Interviewer: What is the starting design, and how does it sit? Here are the sequences.

The target, a carrier domain-containing protein from Bacillaceae: MTFDQFRQLIADISHAPIEAIQEHSSFRDDIGIDSLQMVNLLVAVAEKTGVSLGNLTDSDDYVSPGNLYYALFGGN

The starting antibody Fv: VH: QVQLVQSGAEVAKPGTSVKLSCKASGYTETLVLMQWVKQRPGQGLEWIGTINPALDYIGYAQKFQGKATLTADKSSKTVYMHLSSLASEDSAVYYCARTPLVPSQGKEYWGQGTSVTVSS VL: DIVMTQSHLSMSTSLGDPVSITCKASQDISNKLAWYQQKPGQSPRRLIYSASNRAIGVPDRFTGSGAGTDFTFTISSVQAEDLAVYYCQQYYSDILTFGGGTKLEIK

Folding the sequences together gives this model.
């Protein structure tokens, strides 16, 4: 999954405009994702890609699309 | 091995409250759903609610909103369920379960159940 | 809430025979359905997830099928230890619901 595909998935789940969904955007403050939407996003990514959620061990992983994408795909 | 140990049986008077606990031990991951399920004697399973402490997510069945309150203590790997305004219909066994966020990515574990009896 | 209906409260079968238990959802739930087993005096155990996938350690005689609204759980050759109540559960919604359960009795 590319970062642009990941941004589109965030847009689909959050209903935020794609322009608000940037590498350093805040999920909470800029995009407006709530805790249920974050659960749904993580489930959707894992189901679409087979990526393990086991590496999501840091609260900073959930701050921005860039942090989350790296935690899921970047170091593994 | 992951093990869920629930608090002991409760006997309570109508109109009072109880707080049940469910503690995870052994090797555990932090991104999980902790669920609570009610079962009255001779009856089926009812889902009460779910808490994900890592994401601060809490969801309740409509029937249990105002009745049940879920909380968690991340440092002790313990979740709690507070039952308020106890009535006879609250007499049941209450189970906790630890479910992976994605079913294919782990095993689901259940506690042994806690019996709550509401009587005068 | 999504209502899950198991039309049979109980079923009776003989050792070695197949048995099928059905579950119907009040709306399309895709494949977001699990099957649970609860033996007498025990906590529930998840046997099937995503309608047809066996959980880790679940014997091959347990299978699940279906999608949408109609789901079936099958034991291909019933054994004595299969005496239990079987529940379907949907997890399509963030509000999870169980079926009423089907008790399997062995003649």
């Amino acid at each position: 999954m590319t970062f642009d595909q990941f941004r589109q998935l965030i847009a689909d789940i959050s209903h935020a405009p794609i322009e608000a969904i940037q590498e350093h955007s805040s999920f909470r403050d800029d995009i407006g994702i709530d805790s249920l939407q974050m659960v749904n996003l993580l489930v959707a990514v894992a189901e679409k890609t087979g990526v393990s959620l086991g590496n999501l061990t840091d609260s900073d992983d959930y701050v921005s699309p860039g942090n989350l994408y790296y935690a899921l795909f970047g170091g593994n | 091995q992951v093990q869920l140990v629930q608090s002991g049986a409760e006997v309570a008077k109508p109109g009072t409250s109880v707080k049940l606990s469910c503690k995870a031990s052994g090797y555990t991951e932090t991104l999980v759903l902790m669920q609570w399920v009610k079962q009255r004697p001779g009856q089926g399973l009812e889902w009460i609610g779910t808490i994900n402490p890592a994401l601060d997510y809490i969801g309740y069945a409509q029937k249990f909103q105002g009745k049940a309150t879920l909380t968690a203590d991340k440092s002790s790997k313990t979740v709690y369920m507070h039952l308020s305004s106890l009535a006879s219909e609250d007499s049941a066994v209450y189970y906790c379960a630890r479910t992976p966020l994605v079913p294919s990515q782990g095993k689901e574990y259940w506690g042994q159940g806690t019996s709550v009896t509401v009587s005068s | 809430d999504i209502v899950m209906t198991q039309s049979h409260l109980s079923m009776s079968t003989s050792l070695g025979d197949p048995v099928s238990i059905t579950c119907k959802a009040s709306q399309d739930i895709s494949n977001k359905l699990a099957w649970y087993q609860q033996k007498p005096g025990q906590s529930p155990r998840r046997l099937i997830y995503s309608a047809s996938n066996r959980a880790i350690g679940v014997p091959d005689r347990f299978t699940g099928s279906g999608a949408g609204t109609d789901f079936t759980f099958t034991i291909s050759s019933v054994q004595a230890e299969d005496l239990a109540v079987y529940y379907c559960q949907q997890y399509y919604s963030d509000i999870l619901t169980f079926g009423g359960g089907t008790k399997l009795e062995i003649k």

Designer: The structures and binding effects here are computed predictions, not measurements. Numbering runs sequentially along each chain; H: marks heavy, L: light, and unprefixed residues are the target's.

The heavy chain covers a largely hydrophobic helix and the loop after it. In CDR-H1, H:Leu31 meets Leu42, Leu53 and Leu56. In CDR-H2, H:Leu55 covers Met38, Val39 and Tyr62, and H:Tyr57 covers Ser35, Leu36 and Val39. In CDR-H3, H:Leu101 rests against Val39, Leu42, Val43 and Leu53, H:Val102 touches Val43 and Ala46, and H:Gln105 hydrogen-bonds to the backbone of Val51 and Leu53. L:Lys32 forms a salt bridge with Glu47, and L:Asp94 touches Leu36.

Interviewer: The first trial combines H:T30Y, H:L55H and H:L101R. Is the predicted binding stronger or weaker?

Designer: Much weaker, with no reliable pose. H:Thr30 only grazed Leu56, but both leucines covered hydrophobic surface, which probably suits histidine and arginine poorly. The substitutions can't be judged separately.

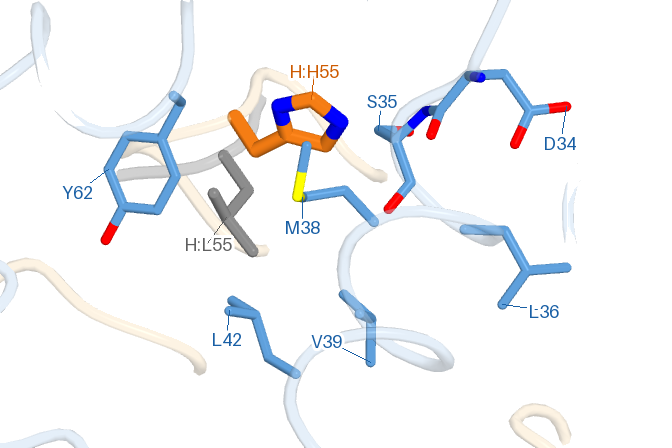
H:L55H laid onto the earlier pose near Met38, Val39 and Tyr62, with the old side chain gray, the new orange and target residues blue. These views use one predicted model apiece and draw its polar contacts as dashes; the text counts only contacts that most of the models share.

Interviewer: Does H:V102I hold the target more tightly in the model?

Designer: Seemingly not; its grip loosens. Isoleucine keeps Val43 and Ala46 and adds Leu53, so the contacts don't explain the loss.

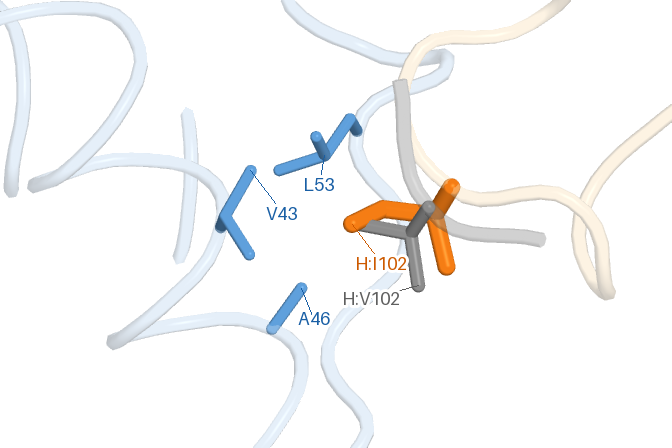
H:V102I beside Val43, Ala46 and Leu53.

Interviewer: Which word fits the predicted binding of H:L101E, stronger or weaker?

Designer: Weaker. Glutamate keeps Leu42 and hydrogen-bonds to Tyr62, but gives up Val39, Val43 and Leu53. The pose shifts: H:Ala54 reaches Tyr62, while H:Leu31 loses all its partners. A charge seems costly in this hydrophobic patch.

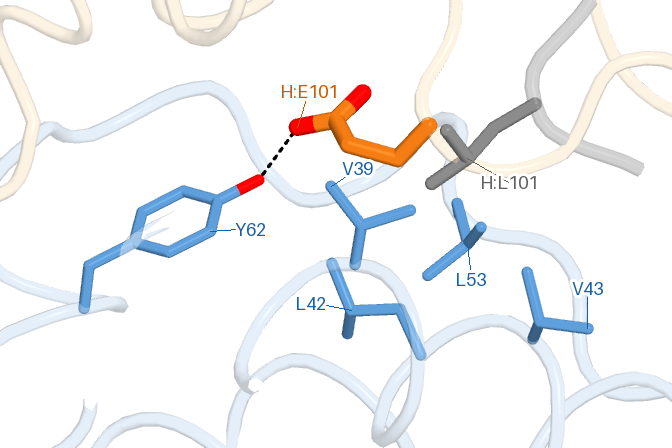
H:L101E with Val39, Leu42, Val43, Leu53 and Tyr62.

Interviewer: Would H:T99S, H:K107E and L:D94N together be expected to bind less well?

Designer: No, better, and this becomes the incumbent. The two CDR-H3 positions make no lasting target contact before or after, and L:Asn94 touches Leu36 as aspartate did. Removing a charge beside that leucine might help, but the contacts don't single out a cause.

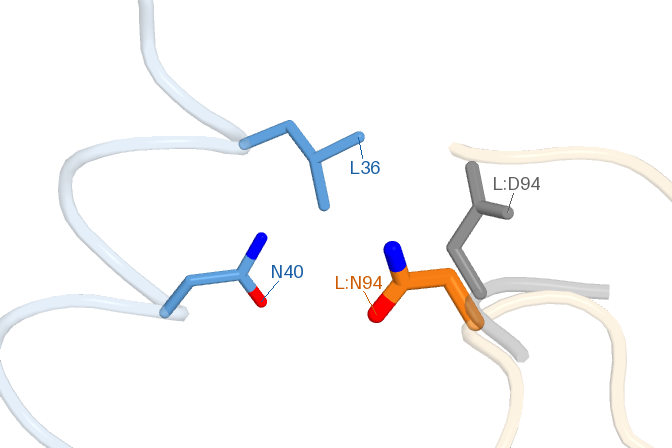
L:D94N near Leu36 and Asn40.

Interviewer: Is L:N53S a stronger or weaker binder than the incumbent?

Designer: Neither; it is predicted about on par, and isn't kept. Neither side chain at this CDR-L2 position engages the target, though H:Leu101 regains a Val39 contact the incumbent lacks.

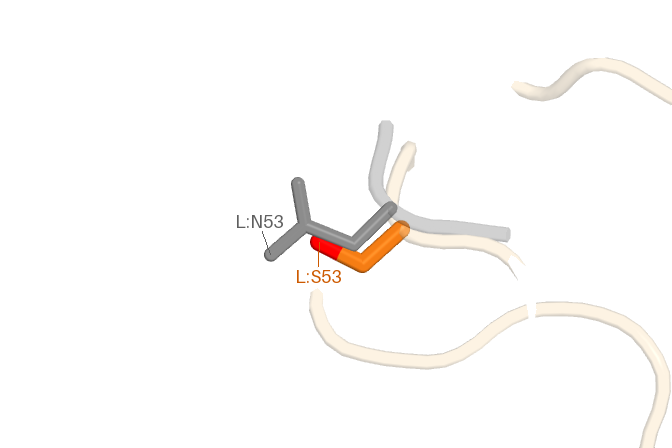
L:N53S, with no target residue close enough to draw.

Interviewer: Does H:L101F tighten the modelled hold?

Designer: Apparently it loosens it. Phenylalanine keeps Val43 and Leu53 but trades Leu42 for Val39. H:Thr30 gains a hydrogen bond to the Leu56 backbone and H:Leu31 reaches Tyr62, yet H:Leu55 loses Leu42 and H:Val102 loses Val43. The rigid ring may disturb its neighbours, so shape seems to matter alongside hydrophobicity.

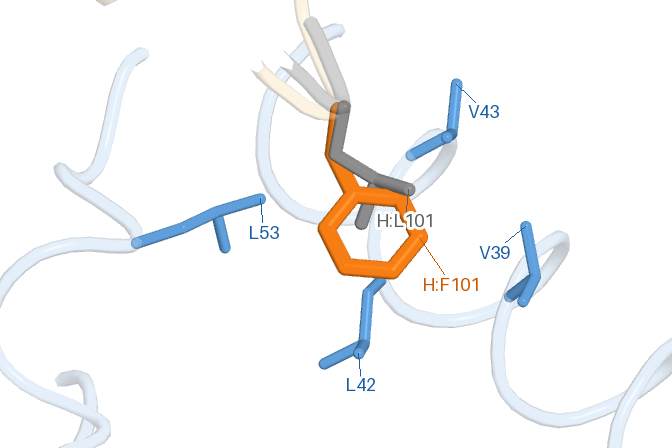
H:L101F among Val39, Leu42, Val43 and Leu53.

Interviewer: Stronger or weaker for L:N94A?

Designer: About equal in the prediction, so asparagine stays. Alanine only brushes Leu36, suggesting that this CDR-L3 contact contributes little. Meanwhile H:Leu101 gains Val39 and H:Leu55 loses Leu42.

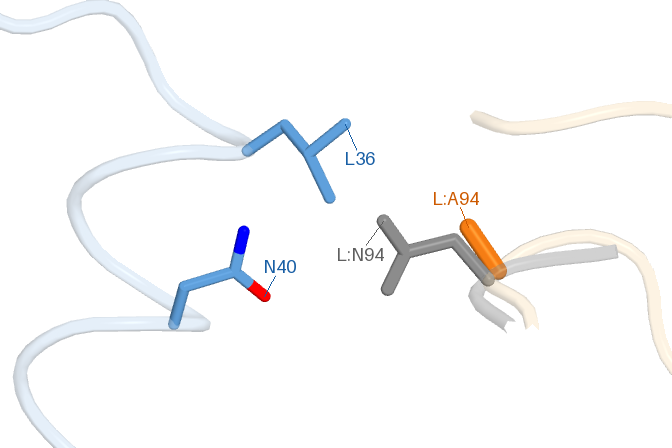
L:N94A near Leu36 and Asn40.

Interviewer: Would H:T30L, H:L55W and L:N94A bind less well than the incumbent?

Designer: Yes, far less well, by prediction. H:Leu30 loses threonine's light touch on Leu56, while H:Trp55 keeps Met38, Val39, Leu42 and Tyr62. L:Ala94 again skims Leu36 and was neutral alone, so suspicion falls on the heavy-chain pair. Tryptophan may be too bulky, but the contacts don't show that.

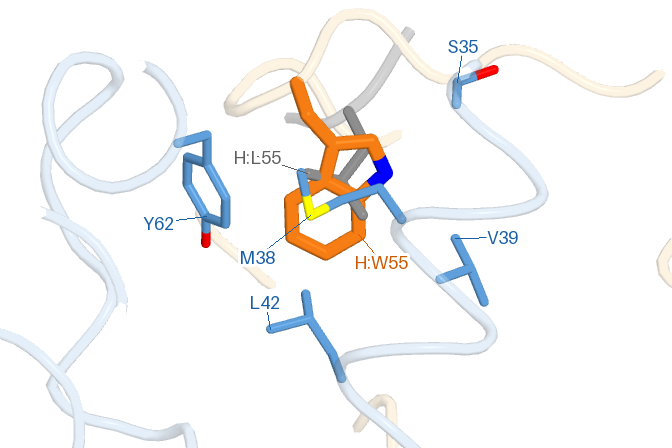
H:L55W against Met38, Val39, Leu42 and Tyr62.

Interviewer: Do H:L31R, H:Y57A and H:Q105S make a stronger or weaker binder?

Designer: A much weaker one is predicted, without a trustworthy pose. Arginine brings charge to a cluster of target leucines, alanine removes the ring covering the helix's start, and serine is probably too short for glutamine's backbone bonds. Any of these could contribute.

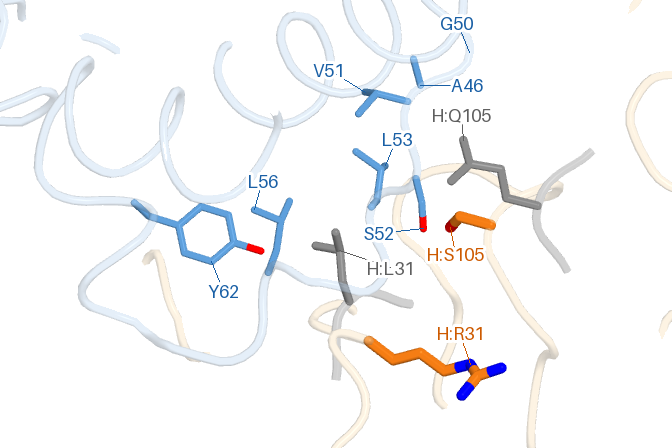
H:L31R and H:Q105S near Val51, Ser52, Leu53 and Leu56.

Interviewer: Does H:D56E hold on more tightly?

Designer: Seemingly not; the computed grip stays similar, and the incumbent stands. Both acids in this CDR-H2 position just graze Ser35, so the extra length changes little.

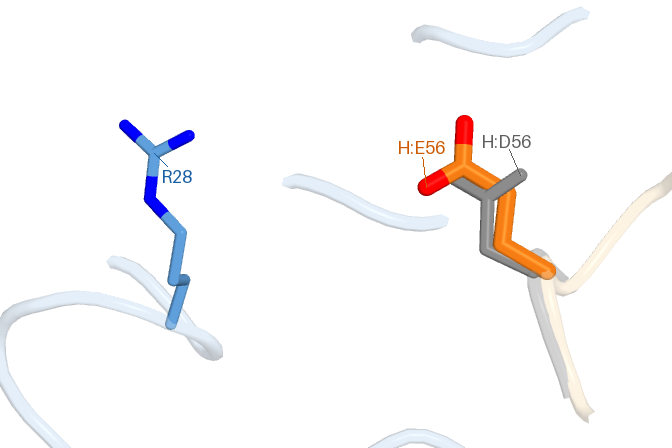
H:D56E near Arg28.

Interviewer: Pick the word for H:L31N, H:N52L and H:V102I together: stronger or weaker?

Designer: Stronger in the model, making this the incumbent. H:Asn31 exchanges contact with Leu42, Leu53 and Leu56 for a hydrogen bond to the Leu56 backbone. H:Leu52 in CDR-H2 brushes Val39, where asparagine had no stable contact. H:Ile102 reaches Val43, Ala46 and Leu53, where the incumbent's valine held only Val43. Isoleucine alone did worse earlier, so its value may depend on context.

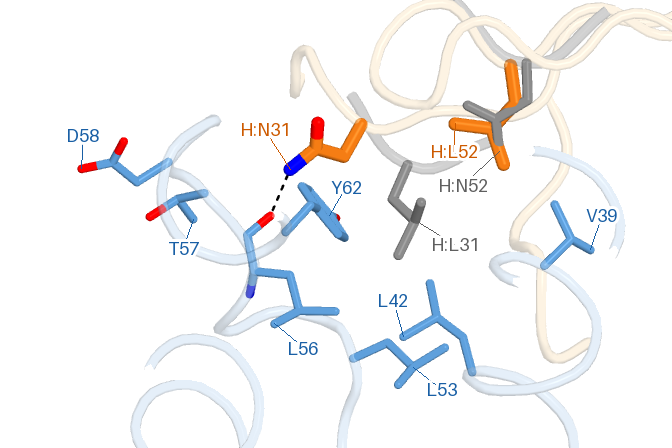
H:L31N and H:N52L near Val39, Leu42, Leu53 and Leu56.

Interviewer: Would the reversal H:N31L bind less well?

Designer: No, it is predicted to bind better and takes over as incumbent. Leucine gives up the backbone bond and recovers Leu42 and Leu53, so hydrophobic packing appears worth more here. The previous gain therefore probably came from H:N52L, alone or with H:V102I.

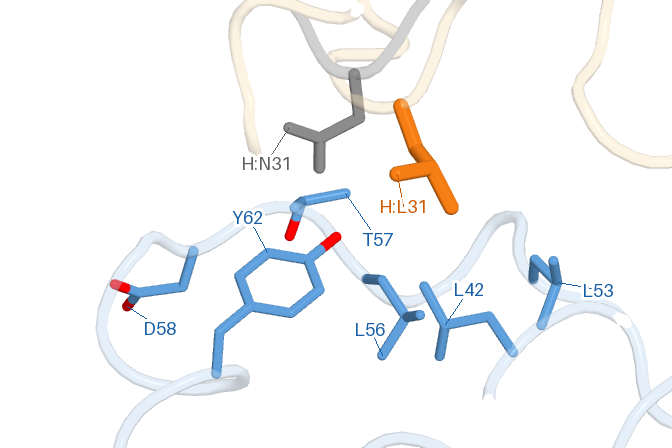
H:N31L beside Leu42, Leu53 and Leu56.

Interviewer: Is H:L31I stronger or weaker than that?

Designer: Neither; predicted binding is comparable, and leucine stays. Isoleucine keeps Leu42 and swaps Leu53 for Leu56 and Tyr62. H:Thr30 gains Thr57 and a hydrogen bond to Tyr62, while H:Leu101 loses Leu42. Either aliphatic shape seems acceptable.

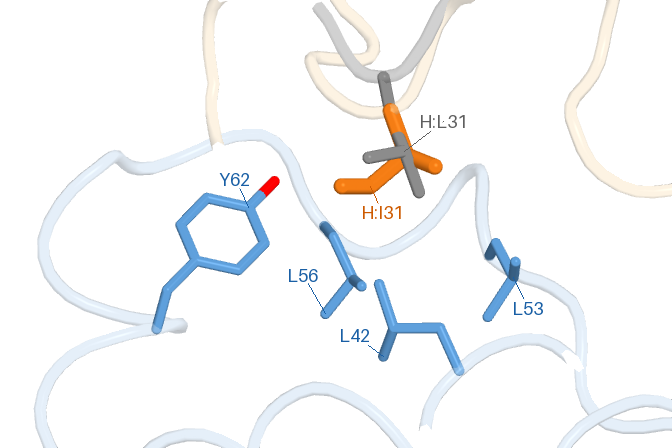
H:L31I with Leu42, Leu53, Leu56 and Tyr62.

Interviewer: Do H:L55T, H:D56E and H:Y57S tighten the grip?

Designer: Seemingly not; the modelled grip loosens sharply. H:Thr55 hydrogen-bonds to Ser35 but abandons Met38, Val39 and Tyr62. H:Ser57 loses Leu36 and Val39 and merely skims Ser35, as does H:Glu56, which was neutral earlier. H:Thr30 gains Thr57 and Tyr62, and H:Leu101 gains Val39, but that evidently can't replace the lost hydrophobic cover.

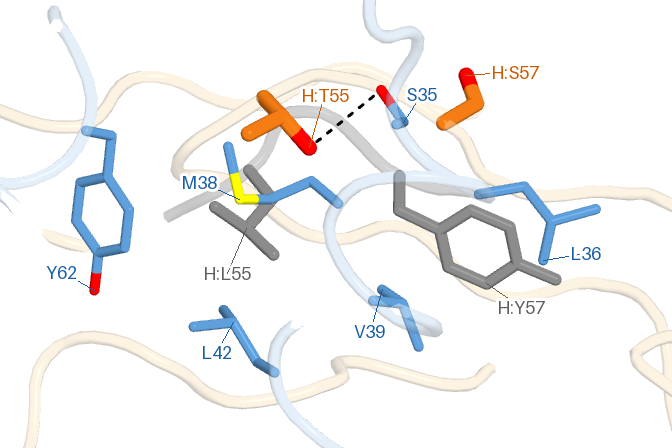
H:L55T and H:Y57S near Ser35, Leu36, Met38, Val39 and Tyr62.

Interviewer: Stronger or weaker with H:L101F, H:I102L and H:Q105M?

Designer: Far weaker, as computed. H:Phe101 adds Val39 to leucine's partners, but H:Leu102 loses Leu53 and hardly reaches Val43 and Ala46. H:Met105 touches Leu53, yet loses Ser52 and cannot make glutamine's backbone bonds. Phenylalanine was already unfavorable alone, and these losses plausibly add to the cost.

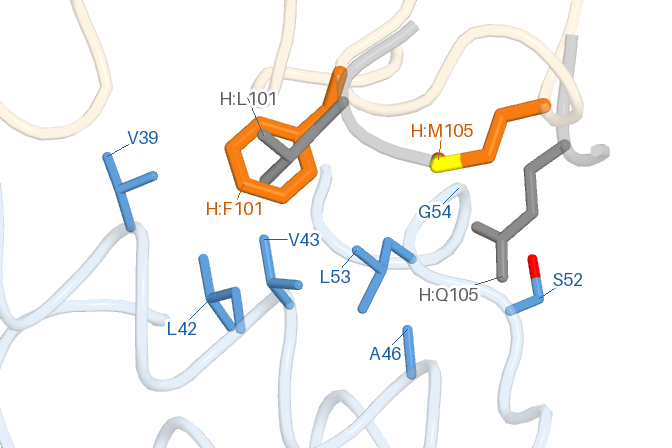
H:L101F and H:Q105M near Val39, Leu42, Val43, Ser52 and Leu53.

Interviewer: Would H:T30F, H:L101Y and H:Q105S bind less well?

Designer: Yes, the prediction is far worse, with no dependable pose. Phenylalanine lacks the hydroxyl of H:Thr30, which in the incumbent hydrogen-bonds to the Leu56 backbone. Tyrosine puts a polar-tipped ring where leucine met Leu42, Val43 and Leu53, and serine shortens position 105. Their separate effects are unknown.

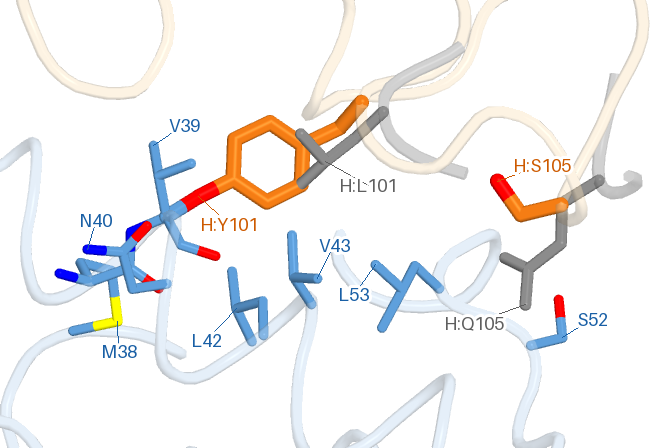
H:L101Y and H:Q105S near Leu42, Val43, Ser52 and Leu53.

Interviewer: Which design is best overall?

Designer: The incumbent from the H:N31L trial, which differs from the start by H:N52L, H:T99S, H:V102I, H:K107E and L:D94N. It has a confidently modelled interface and is predicted to bind far better than the start.

Its sequence: VH: QVQLVQSGAEVAKPGTSVKLSCKASGYTETLVLMQWVKQRPGQGLEWIGTILPALDYIGYAQKFQGKATLTADKSSKTVYMHLSSLASEDSAVYYCARSPLIPSQGEEYWGQGTSVTVSS VL: DIVMTQSHLSMSTSLGDPVSITCKASQDISNKLAWYQQKPGQSPRRLIYSASNRAIGVPDRFTGSGAGTDFTFTISSVQAEDLAVYYCQQYYSNILTFGGGTKLEIK

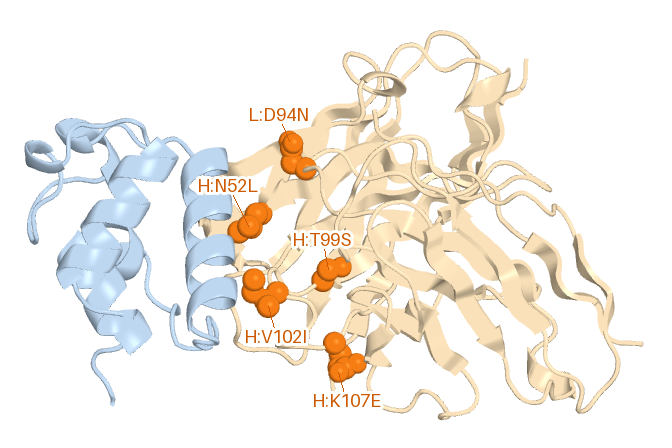
The final complex, target pale blue and binder pale orange, with side chains that differ from the start as orange spheres.

Interviewer: What does this target want from a binder?

Designer: The predictions favor aliphatic side chains over Leu42, Val43 and Leu53: leucine at H:101, and leucine or isoleucine at H:31. Isoleucine at H:102 appears in the best design alongside leucine at H:52, though it did worse alone.

They also favor keeping H:Leu55 and H:Tyr57 over the start of the helix, and H:Thr30 and H:Gln105 for hydrogen bonds to the loop backbone, although these were only changed in combinations. The L:Lys32 salt bridge to Glu47 persists but is untested. H:56, L:53 and L:94 tolerate the modest substitutions tried.

They argue against charges or aromatic rings at H:101, and against trading hydrophobic cover for an isolated hydrogen bond.